Researcher: The site on this Streptomyces nucleotide-binding protein mixes arginines, glutamates and small hydrophobic patches across strands and loops. How does an antibody Fv complement both charges without crowding either?

The target sequence is: MLKEIATRFRTREVRSGQVLFEAGQPVTEAYVIAHGRFTRYTAGKYGEEETIGVVTDGDQMGDEAIGQSDPLWLSSVRAETAGVVLVLPWDVVTEFTERVPSLAAHLVGLR

The starting Fv is: VH: DVKLVESGGGLVKPGGSLKLSCAASGFTFSDYYMSWVRQTPEKRLEWVAIIGFEGSDIYYSDSVKGRFTISRDNAKNTLYLQMSSLKSEDTAMYYCTRERNDKVPSYAFDYWGQGTSVTVSS VL: DIQMTQSPASLSASVGETVTITCRASGNIHKQLAWYQQKQGKSPQLLVYNAKNLADGVPSRFSGSGSGTQYSLKINSLQPEDFGSYYCQHGYYYSFTFGGGTKLEIK

Modelled complex:
């Protein structure tokens, strides 16, 4: 089961300055950062960027949307360095969470 | 000015091989995922393969997997497609394409070359 | 795998008319859909990405719309340079699927 999930990840290279996703966009993939530094941000009151935090190697994004209908990103993420992310399509995330309830609890952090 | 120029097409017998090239200019080649898309004589478009910045993220359509090899040489700004075990259904116009990269993932091709023709026939 | 069904396969229209081309996906594609124009003897050119966003330099008489499994390209006030073929394309997780195309001919 865990090996089956690992074969479904694909890599995506990113360049410094590339936006991974923007707030309000549909969640269609989950990500795990393999390498790189990324800024998580949102729009401020007057349209300026407000940094929420930094995400880096091993951090995961999109798992918070598991179980939601038509989820949207709540924040934006931009690469600050060149890097690599691991990508898992949302349809694959849904498939595994239905087949393996303990895995779903782990991904959502409900354990 | 973004420019993609394909070459290396021709007539080949079934089971034969060809190597296509695509010369890129007008942009930083190593910043883009590059792809091959083909157009059949019936005018259907079929994605063939895609390759990441440094030649590591490589994916193929099921119809060519195991027979075609995509590669790139960033020092020469050139994309390649090595085709082997060619079949009549591989007959097509082959386009070099660039994936948009202003947001990841993009999954759309913003520039296309003019194509190079491949005919697989006895 | 997602299948894309494009209709109509061919369409005749006059300059100044408005036309709509549709693309149906076999499953929800979450607006991950592009439209391409291919003029006779030329390579395809990107018109629309992410279902509704016009590519650079594309006239505002083109518009894309849709959600879920149903998507459309609308061309308002057709111009002589708009005749040719149109293709939709879904891309997701390095799987790219094109519709069968629509040939738009002058009446």
């Amino acid at each position: 089961m865990l090996k089956e999930i690992a074969t479904r990840f694909r890599t995506r290279e990113v360049r410094s300055g590339q936006v991974l996703f923007e707030a309000g966009q549909p969640v269609t993939e989950a990500y795990v950062i393999a390498h790189g530094r990324f800024t998580r941000y949102t729009a401020g009151k007057y349209g300026e960027e407000e940094t929420i935090g930094v995400v880096t190697d091993g951090d995961q994004m999109g798992d918070e949307a598991i179980g939601q209908s038509d989820p949207l990103w709540l924040s934006s993420v931009r690469a600050e360095t060149a890097g690599v992310v691991l990508v898992l399509p949302w349809d694959v995330v849904t498939e595994f969470t239905e087949r393996v309830p303990s895995l779903a609890a782990h991904l959502v952090g409900l354990r | 000015d973004v420019k993609l120029v394909e070459s290396g097409g021709g007539l080949v017998k079934p089971g034969g091989s060809l190597k296509l090239s695509c010369a890129a200019s007008g942009f930083t080649f190593s910043d883009y995922y590059m792809s091959w898309v083909r157009q059949t004589p019936e005018k259907r478009l079929e994605w063939v393969a895609i390759i990441g910045f440094e030649g590591s993220d490589i994916y193929y359509s099921d119809s060519v997997k195991g027979r075609f090899t995509i590669s790139r040489d960033n020092a020469k700004n050139t994309l390649y497609l090595q085709m082997s075990s060619l079949k009549s259904e591989d007959t097509a116009m082959y386009y070099c394409t660039r994936e948009r990269n202003d947001k990841v993932p993009s999954y759309a091709f913003d520039y296309w070359g003019q194509g190079t023709s491949v005919t697989v026939s006895s | 795998d997602i299948q894309m069904t494009q209709s109509p396969a061919s369409l005749s229209a006059s300059v100044g008319e408005t036309v709509t081309i549709t693309c149906r996906a076999s499953g929800n594609i979450h607006k991950q859909l592009a439209w391409y124009q291919q003029k006779q003897g030329k390579s395809p050119q990107l018109l629309v990405y992410n279902a509704k966003n016009l590519a650079d330099g594309v006239p505002s008489r083109f518009s894309g719309s849709g959600s879920g499994t149903q998507y459309s390209l609308k061309i308002n006030s057709l111009q002589p340079e708009d005749f040719g073929s149109y293709y939709c394309q879904h891309g997701y997780y390095y799987s790219f699927t094109f519709g069968g195309g629509t040939k738009l001919e002058i009446k």

Modeller: That takes a residue-by-residue look. The effect of each swap is inferred from modelling, so structures and outcomes alike are computed, not measured. Numbering runs sequentially along each chain. Binder residues are marked heavy or light, and unmarked ones belong to the target. Each step is compared with the parent sequence, the best design so far.

Researcher: Say whether heavy V104R with light Y92F hurts or helps binding.

Modeller: It is predicted to help, and both swaps enter the parent sequence. In CDR-H3, heavy V104 only grazes V19, whereas the longer arginine hydrogen-bonds to Q25 and the L20 backbone. Light F92 gives up the tyrosine's hydrogen bonds to the T28 and W90 backbones but rests against T28, E29 and P89. The arginine's reach may outweigh that loss, though neither swap is isolated.

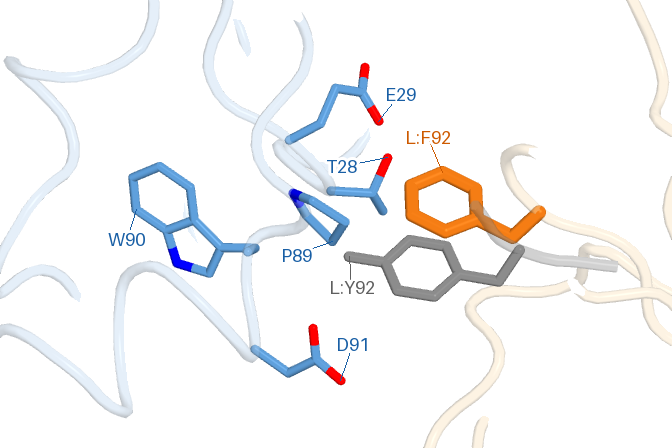
Light Y92F near T28, E29, P89 and W90, with the old side chain gray, the new one orange and target residues blue. Each close-up shows one of several predicted models, with close polar atoms joined by dashes; a bond that most other predictions lack is treated as absent in the text.

Researcher: Does heavy E99Y/Y107H make a better or a worse binder?

Modeller: A far worse one, as modelled. Heavy E99 forms a salt bridge with R12, which heavy Y107 merely brushes. The variant has no reliable pose, so its contacts are unknown. Removing the arginine's charge partner is the likelier cause.

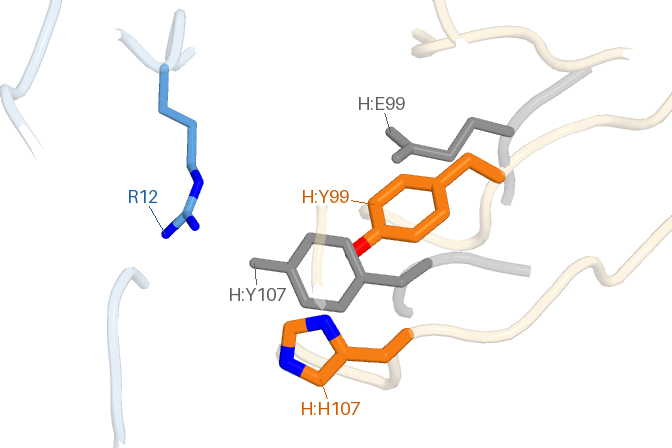
Heavy E99Y/Y107H beside R12.

Researcher: Characterise the effect of heavy D57E/D102N.

Modeller: Very unfavourable in the prediction. Heavy D57, in CDR-H2, hydrogen-bonds to T11 and lies against T11 and E13, while heavy D102 hardly meets R15 and Q18. The variant cannot be placed with confidence. A longer acid may crowd E13, or the lost charge near R15 may matter.

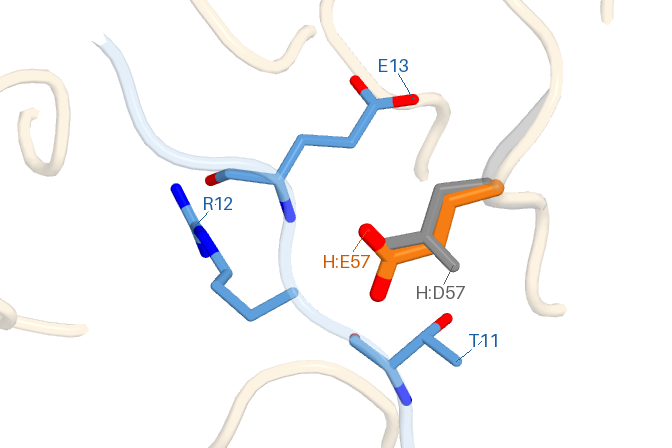
Heavy D57E, laid onto the parent's pose, with T11, R12 and E13.

Researcher: Pick the word for heavy D31N's binding: stronger or weaker?

Modeller: Much weaker, by prediction, with no dependable pose. Heavy D31, in CDR-H1, lies against R15 and hydrogen-bonds to it through its own backbone. Asparagine keeps that backbone and roughly the same shape, which suggests that the negative charge beside R15 is what counts.

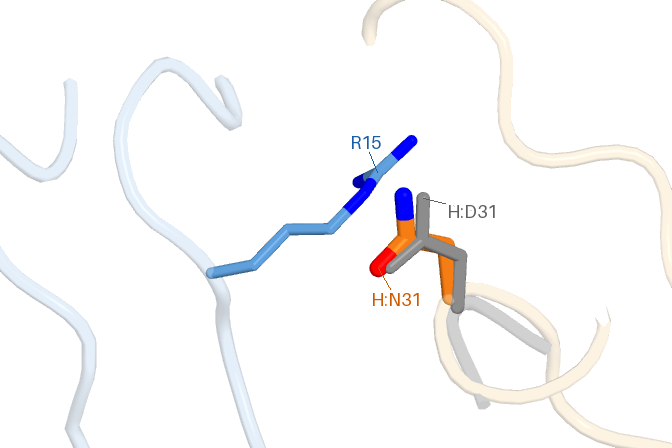
Heavy D31N next to R15.

Researcher: How does heavy F53H/P105D look for binding?

Modeller: Poor; predicted binding deteriorates sharply, and the pose becomes uncertain. Heavy F53 covers E13, V14 and R15, with a backbone hydrogen bond to E13, and heavy P105 leans on R12. Both replacements are more polar, and losing proline may also loosen CDR-H3. Either could be responsible.

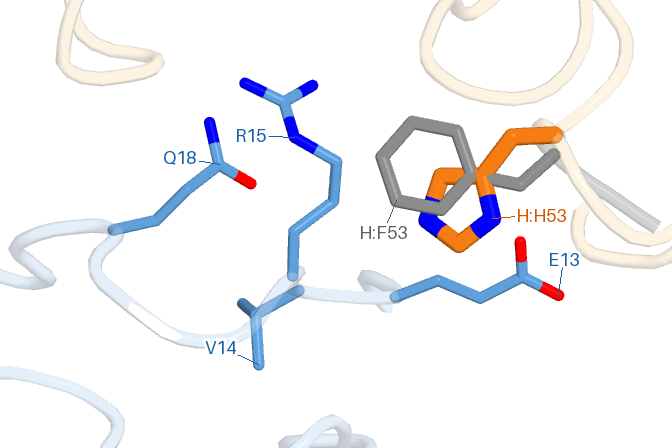
Heavy F53H, overlaid on the parent's pose, with E13, V14, R15 and Q18.

Researcher: Does heavy Y33N/D102E hurt or help?

Modeller: It is expected to hurt badly. Heavy Y33 lies across R12 and E13 and hydrogen-bonds to the E13 backbone, whereas heavy D102 is peripheral. No trustworthy pose emerges. Asparagine probably lacks the reach and surface of the tyrosine, although the longer acid could contribute.

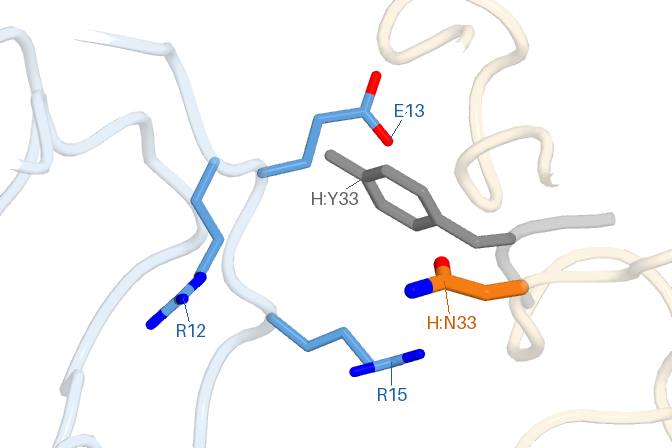
Heavy Y33N with R12, E13 and R15.

Researcher: Is heavy D57Y with light Y94M a better or a worse binder?

Modeller: Far worse in the model, which finds no convincing placement. Heavy D57 hydrogen-bonds to T11, while light Y94 rests on R10 and hydrogen-bonds to the T11 backbone. Methionine has no hydroxyl to offer, and a ring at heavy 57 may be too bulky, so the pair plausibly disturbs two contacts with the same strand.

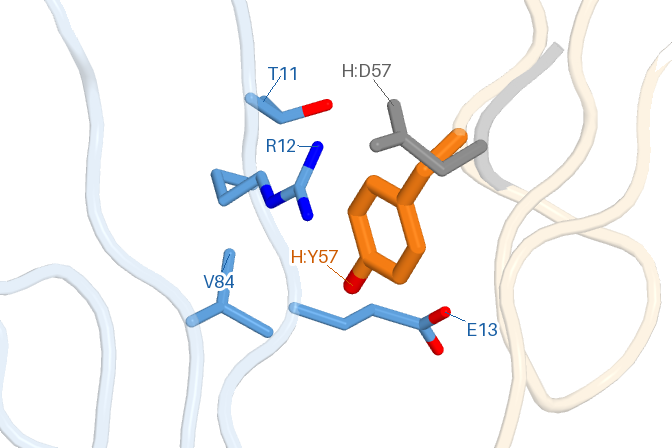
Heavy D57Y near T11, R12, E13 and V84.

Researcher: What is the effect of heavy N101D with light H30L?

Modeller: Strongly unfavourable for computed binding. Heavy N101 hydrogen-bonds to Q18, and light H30 sits against T28. The variant's contacts are unresolved. Aspartate loses the amide's ability to donate a hydrogen bond, and leucine replaces a flat polar ring with a branched hydrocarbon. Either change might spoil the fit.

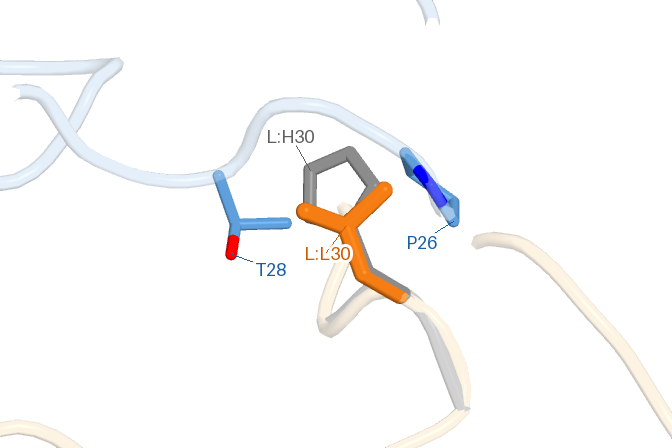
Light H30L, superimposed on the parent's pose, with P26 and T28.

Researcher: Stronger or weaker with heavy Y59T?

Modeller: Predicted to be much weaker, without a credible pose. Heavy Y59 lies along R10 and hydrogen-bonds to both the backbone and side chain of T11. Threonine retains a hydroxyl, but presumably holds it too near its own backbone, and it has no ring to lay against the arginine.

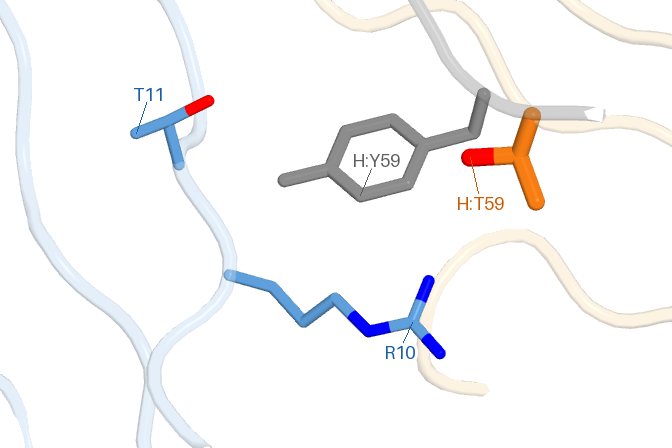
Heavy Y59T beside R10 and T11.

Researcher: How does light Q32R/Y93I look?

Modeller: Promising; modelled binding improves, and both swaps join the parent sequence. Light Q32 scarcely reaches T28, but arginine hydrogen-bonds to it and forms a salt bridge with E29. Light Y93 contacts R12, E29 and V87 and hydrogen-bonds to Y31, whereas isoleucine settles against R10 and V87. Light F92 loses its T28 contact. The new charge pair is an attractive explanation, but the credit cannot be divided.

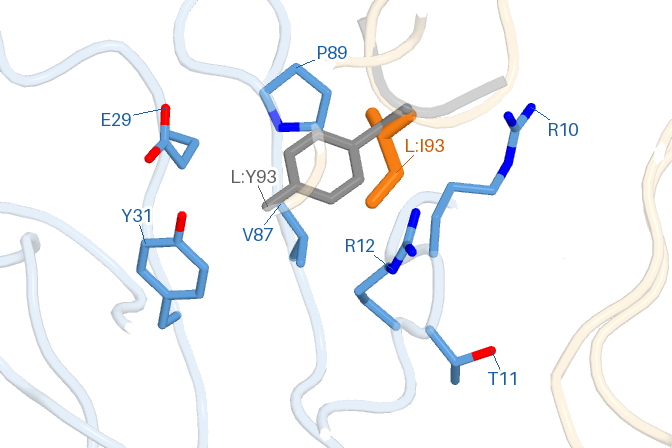
Light Y93I among R10, R12, E29, Y31, V87 and P89.

Researcher: Say whether heavy E54S hurts or helps.

Modeller: It helps in the prediction and is carried forward. In the parent sequence, heavy E54 makes only glancing contact with E13, another acid. Serine hydrogen-bonds to E13 through both backbone and side chain, and heavy D57 gains contact with E13 too. A small neutral donor probably replaces repulsion with attraction.

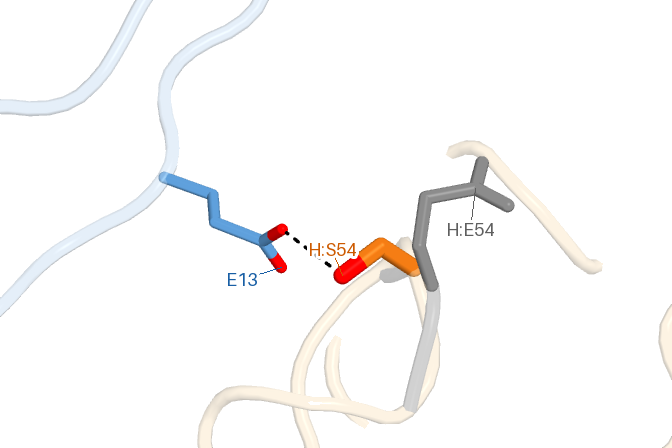
Heavy E54S next to E13.

Researcher: Does heavy F53Y/R104L give a better or a worse binder?

Modeller: A worse one, as computed. Heavy Y53 keeps the phenylalanine's contacts and adds hydrogen bonds to R12 and Q18. Heavy L104 touches V19 and E22 but loses the arginine's bonds to Q25 and the L20 backbone. Light Y94 also trades its hold on R10 and T11 for a bond to R12. The losses seem to outweigh the gains, though tyrosine alone might behave differently.

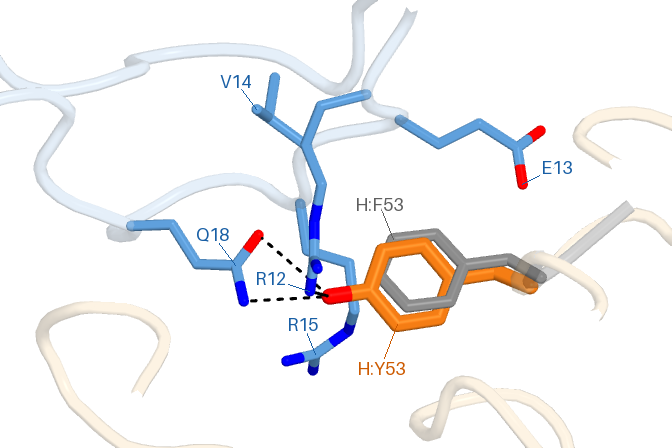
Heavy F53Y with R12, E13, V14, R15 and Q18.

Researcher: Characterise heavy Y107W.

Modeller: Favourable; predicted binding improves, and the parent sequence takes the swap. Both rings in this CDR-H3 position only skim R12. Elsewhere, light F92 shifts its contact from P89 to T28, and light I93 picks up P89. The direct contacts do not explain the gain, so the larger ring may act by adjusting neighbouring loops.

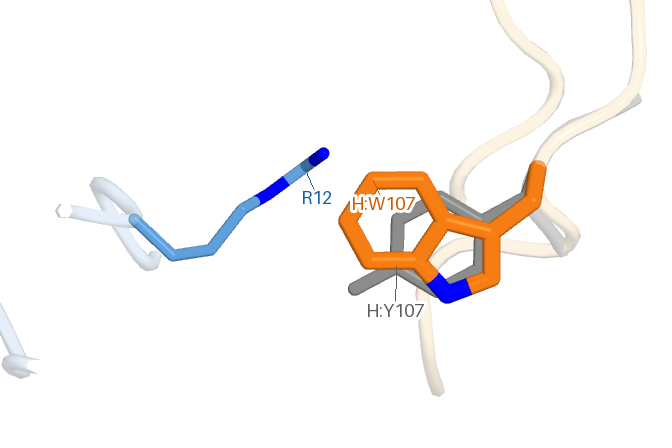
Heavy Y107W near R12.

Researcher: Is binding stronger or weaker with heavy D57L/P105Y?

Modeller: Expected to be far weaker. Heavy L57 lies against T11, R12 and E13 but lacks the aspartate's hydrogen bond to T11. Heavy Y105 spreads beyond the proline's R12 contact to V14, Q18 and L20. Meanwhile, heavy Y59 loses a bond to T11, and heavy K103 loses its salt bridge with E22. The added bulk appears to disrupt polar contacts.

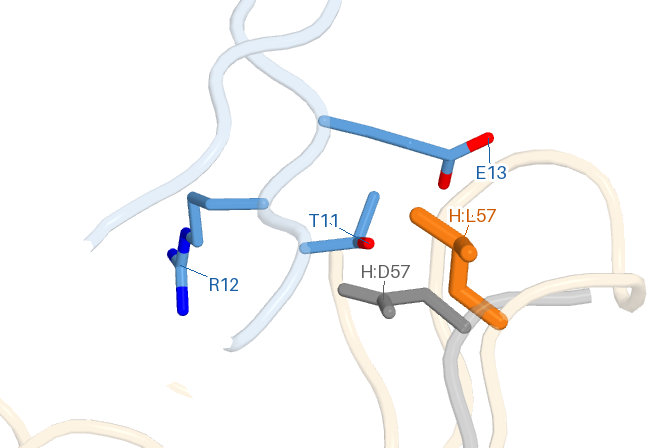
Heavy D57L against T11, R12 and E13.

Researcher: How does light I93H look for binding?

Modeller: Poor; modelled binding deteriorates. Light I93, in CDR-L3, touches R10, V87 and P89, while histidine keeps only V87, and light F92 comes away from T28. This largely nonpolar patch seems better filled by a branched aliphatic group than by a polar ring.

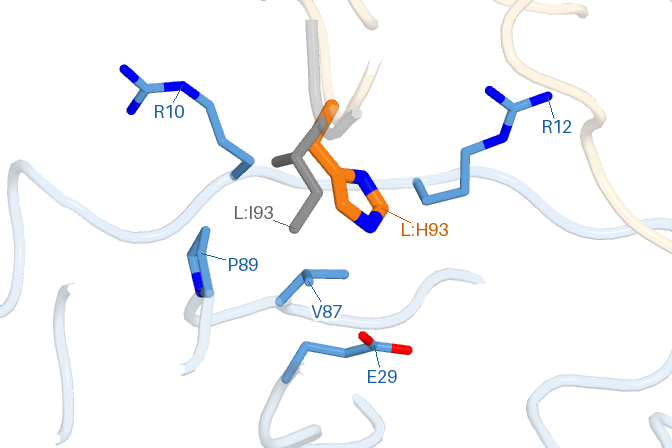
Light I93H near R10, R12, E29, V87 and P89.

Researcher: Does heavy D57T hurt or help?

Modeller: Neither; predicted binding is about equal, and the parent sequence keeps aspartate. Threonine still lies against T11 and E13, but hydrogen-bonds to E13 instead of T11 and removes the like charge beside E13. Heavy S56 gains a bond to E13, while heavy Y59 loses one to T11 and heavy D102 one to R15. These changes apparently cancel, so the acid itself looks dispensable.

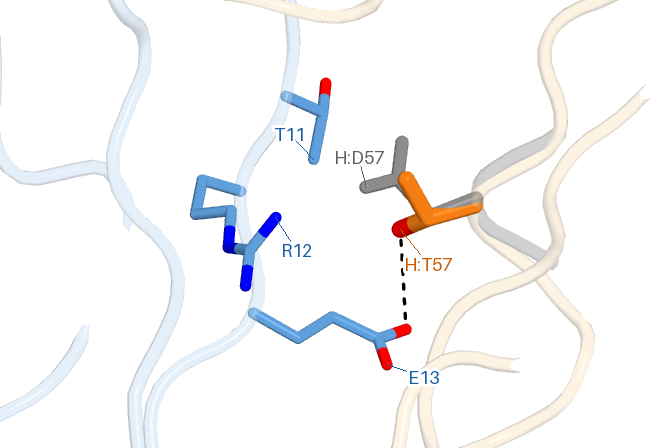
Heavy D57T beside T11, R12 and E13.

Researcher: Better or worse with light H30N/G91S?

Modeller: Far worse, according to the prediction. Light N30 touches T28 just as histidine does, and neither glycine nor serine at light 91 has a lasting target contact. Yet heavy K103 loses V19 and its salt bridge with E22, and heavy D102 loses its bond to Q18. The local contacts do not account for this; a side chain at light 91 might displace CDR-H3.

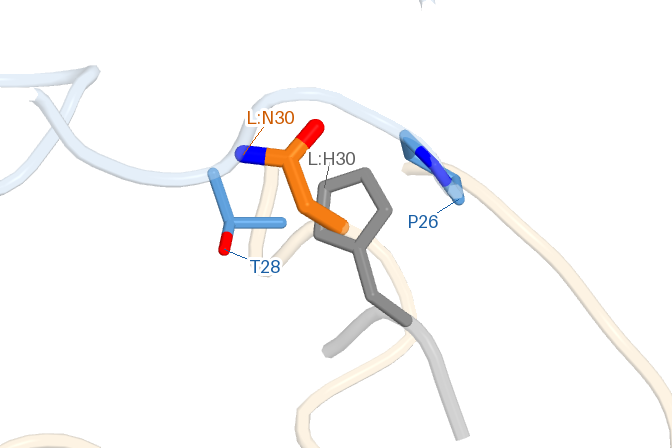
Light H30N near P26 and T28.

Researcher: Which design comes out best overall?

Modeller: The one with heavy E54S/V104R/Y107W and light Q32R/Y92F/Y93I. Its predicted binding is far better than the starting design's, and its modelled interface is confident.

Its sequence is: VH: DVKLVESGGGLVKPGGSLKLSCAASGFTFSDYYMSWVRQTPEKRLEWVAIIGFSGSDIYYSDSVKGRFTISRDNAKNTLYLQMSSLKSEDTAMYYCTRERNDKRPSWAFDYWGQGTSVTVSS VL: DIQMTQSPASLSASVGETVTITCRASGNIHKRLAWYQQKQGKSPQLLVYNAKNLADGVPSRFSGSGSGTQYSLKINSLQPEDFGSYYCQHGFIYSFTFGGGTKLEIK

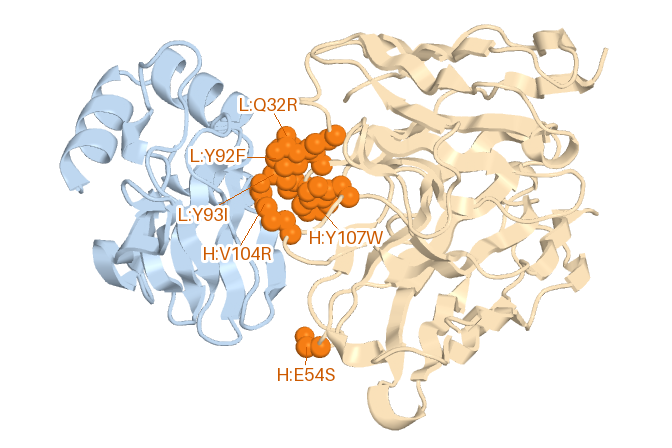
The final complex, with the target pale blue, the binder pale orange and the side chains that differ from the start as orange spheres.

Researcher: What does this target want from a binder?

Modeller: The predictions favour aromatic side chains along the stretch from R10 to R15, at heavy Y33, F53 and Y59 and light Y94. They favour acids facing the arginines, heavy D31 at R15 and heavy E99 at R12, and a small neutral donor at heavy 54 facing E13. At heavy 57, short polar aspartate and threonine fare alike.

Across the site, the favoured design meets acids with bases: heavy K103 pairs with E22, and heavy R104 and light R32 both pair with E29. Heavy N101 and D102 hydrogen-bond to R15 and Q18. Light F92 covers T28 and E29, aliphatic light I93 suits V87 and P89, and tryptophan at heavy 107 seems to help indirectly.

Single swaps argue against neutralising heavy D31, shortening heavy Y59, placing glutamate at heavy 54 or putting histidine at light 93. With less certainty, because the evidence comes from paired swaps, the predictions also favour keeping heavy 57 small and leaving heavy P105, light H30 and light G91 alone.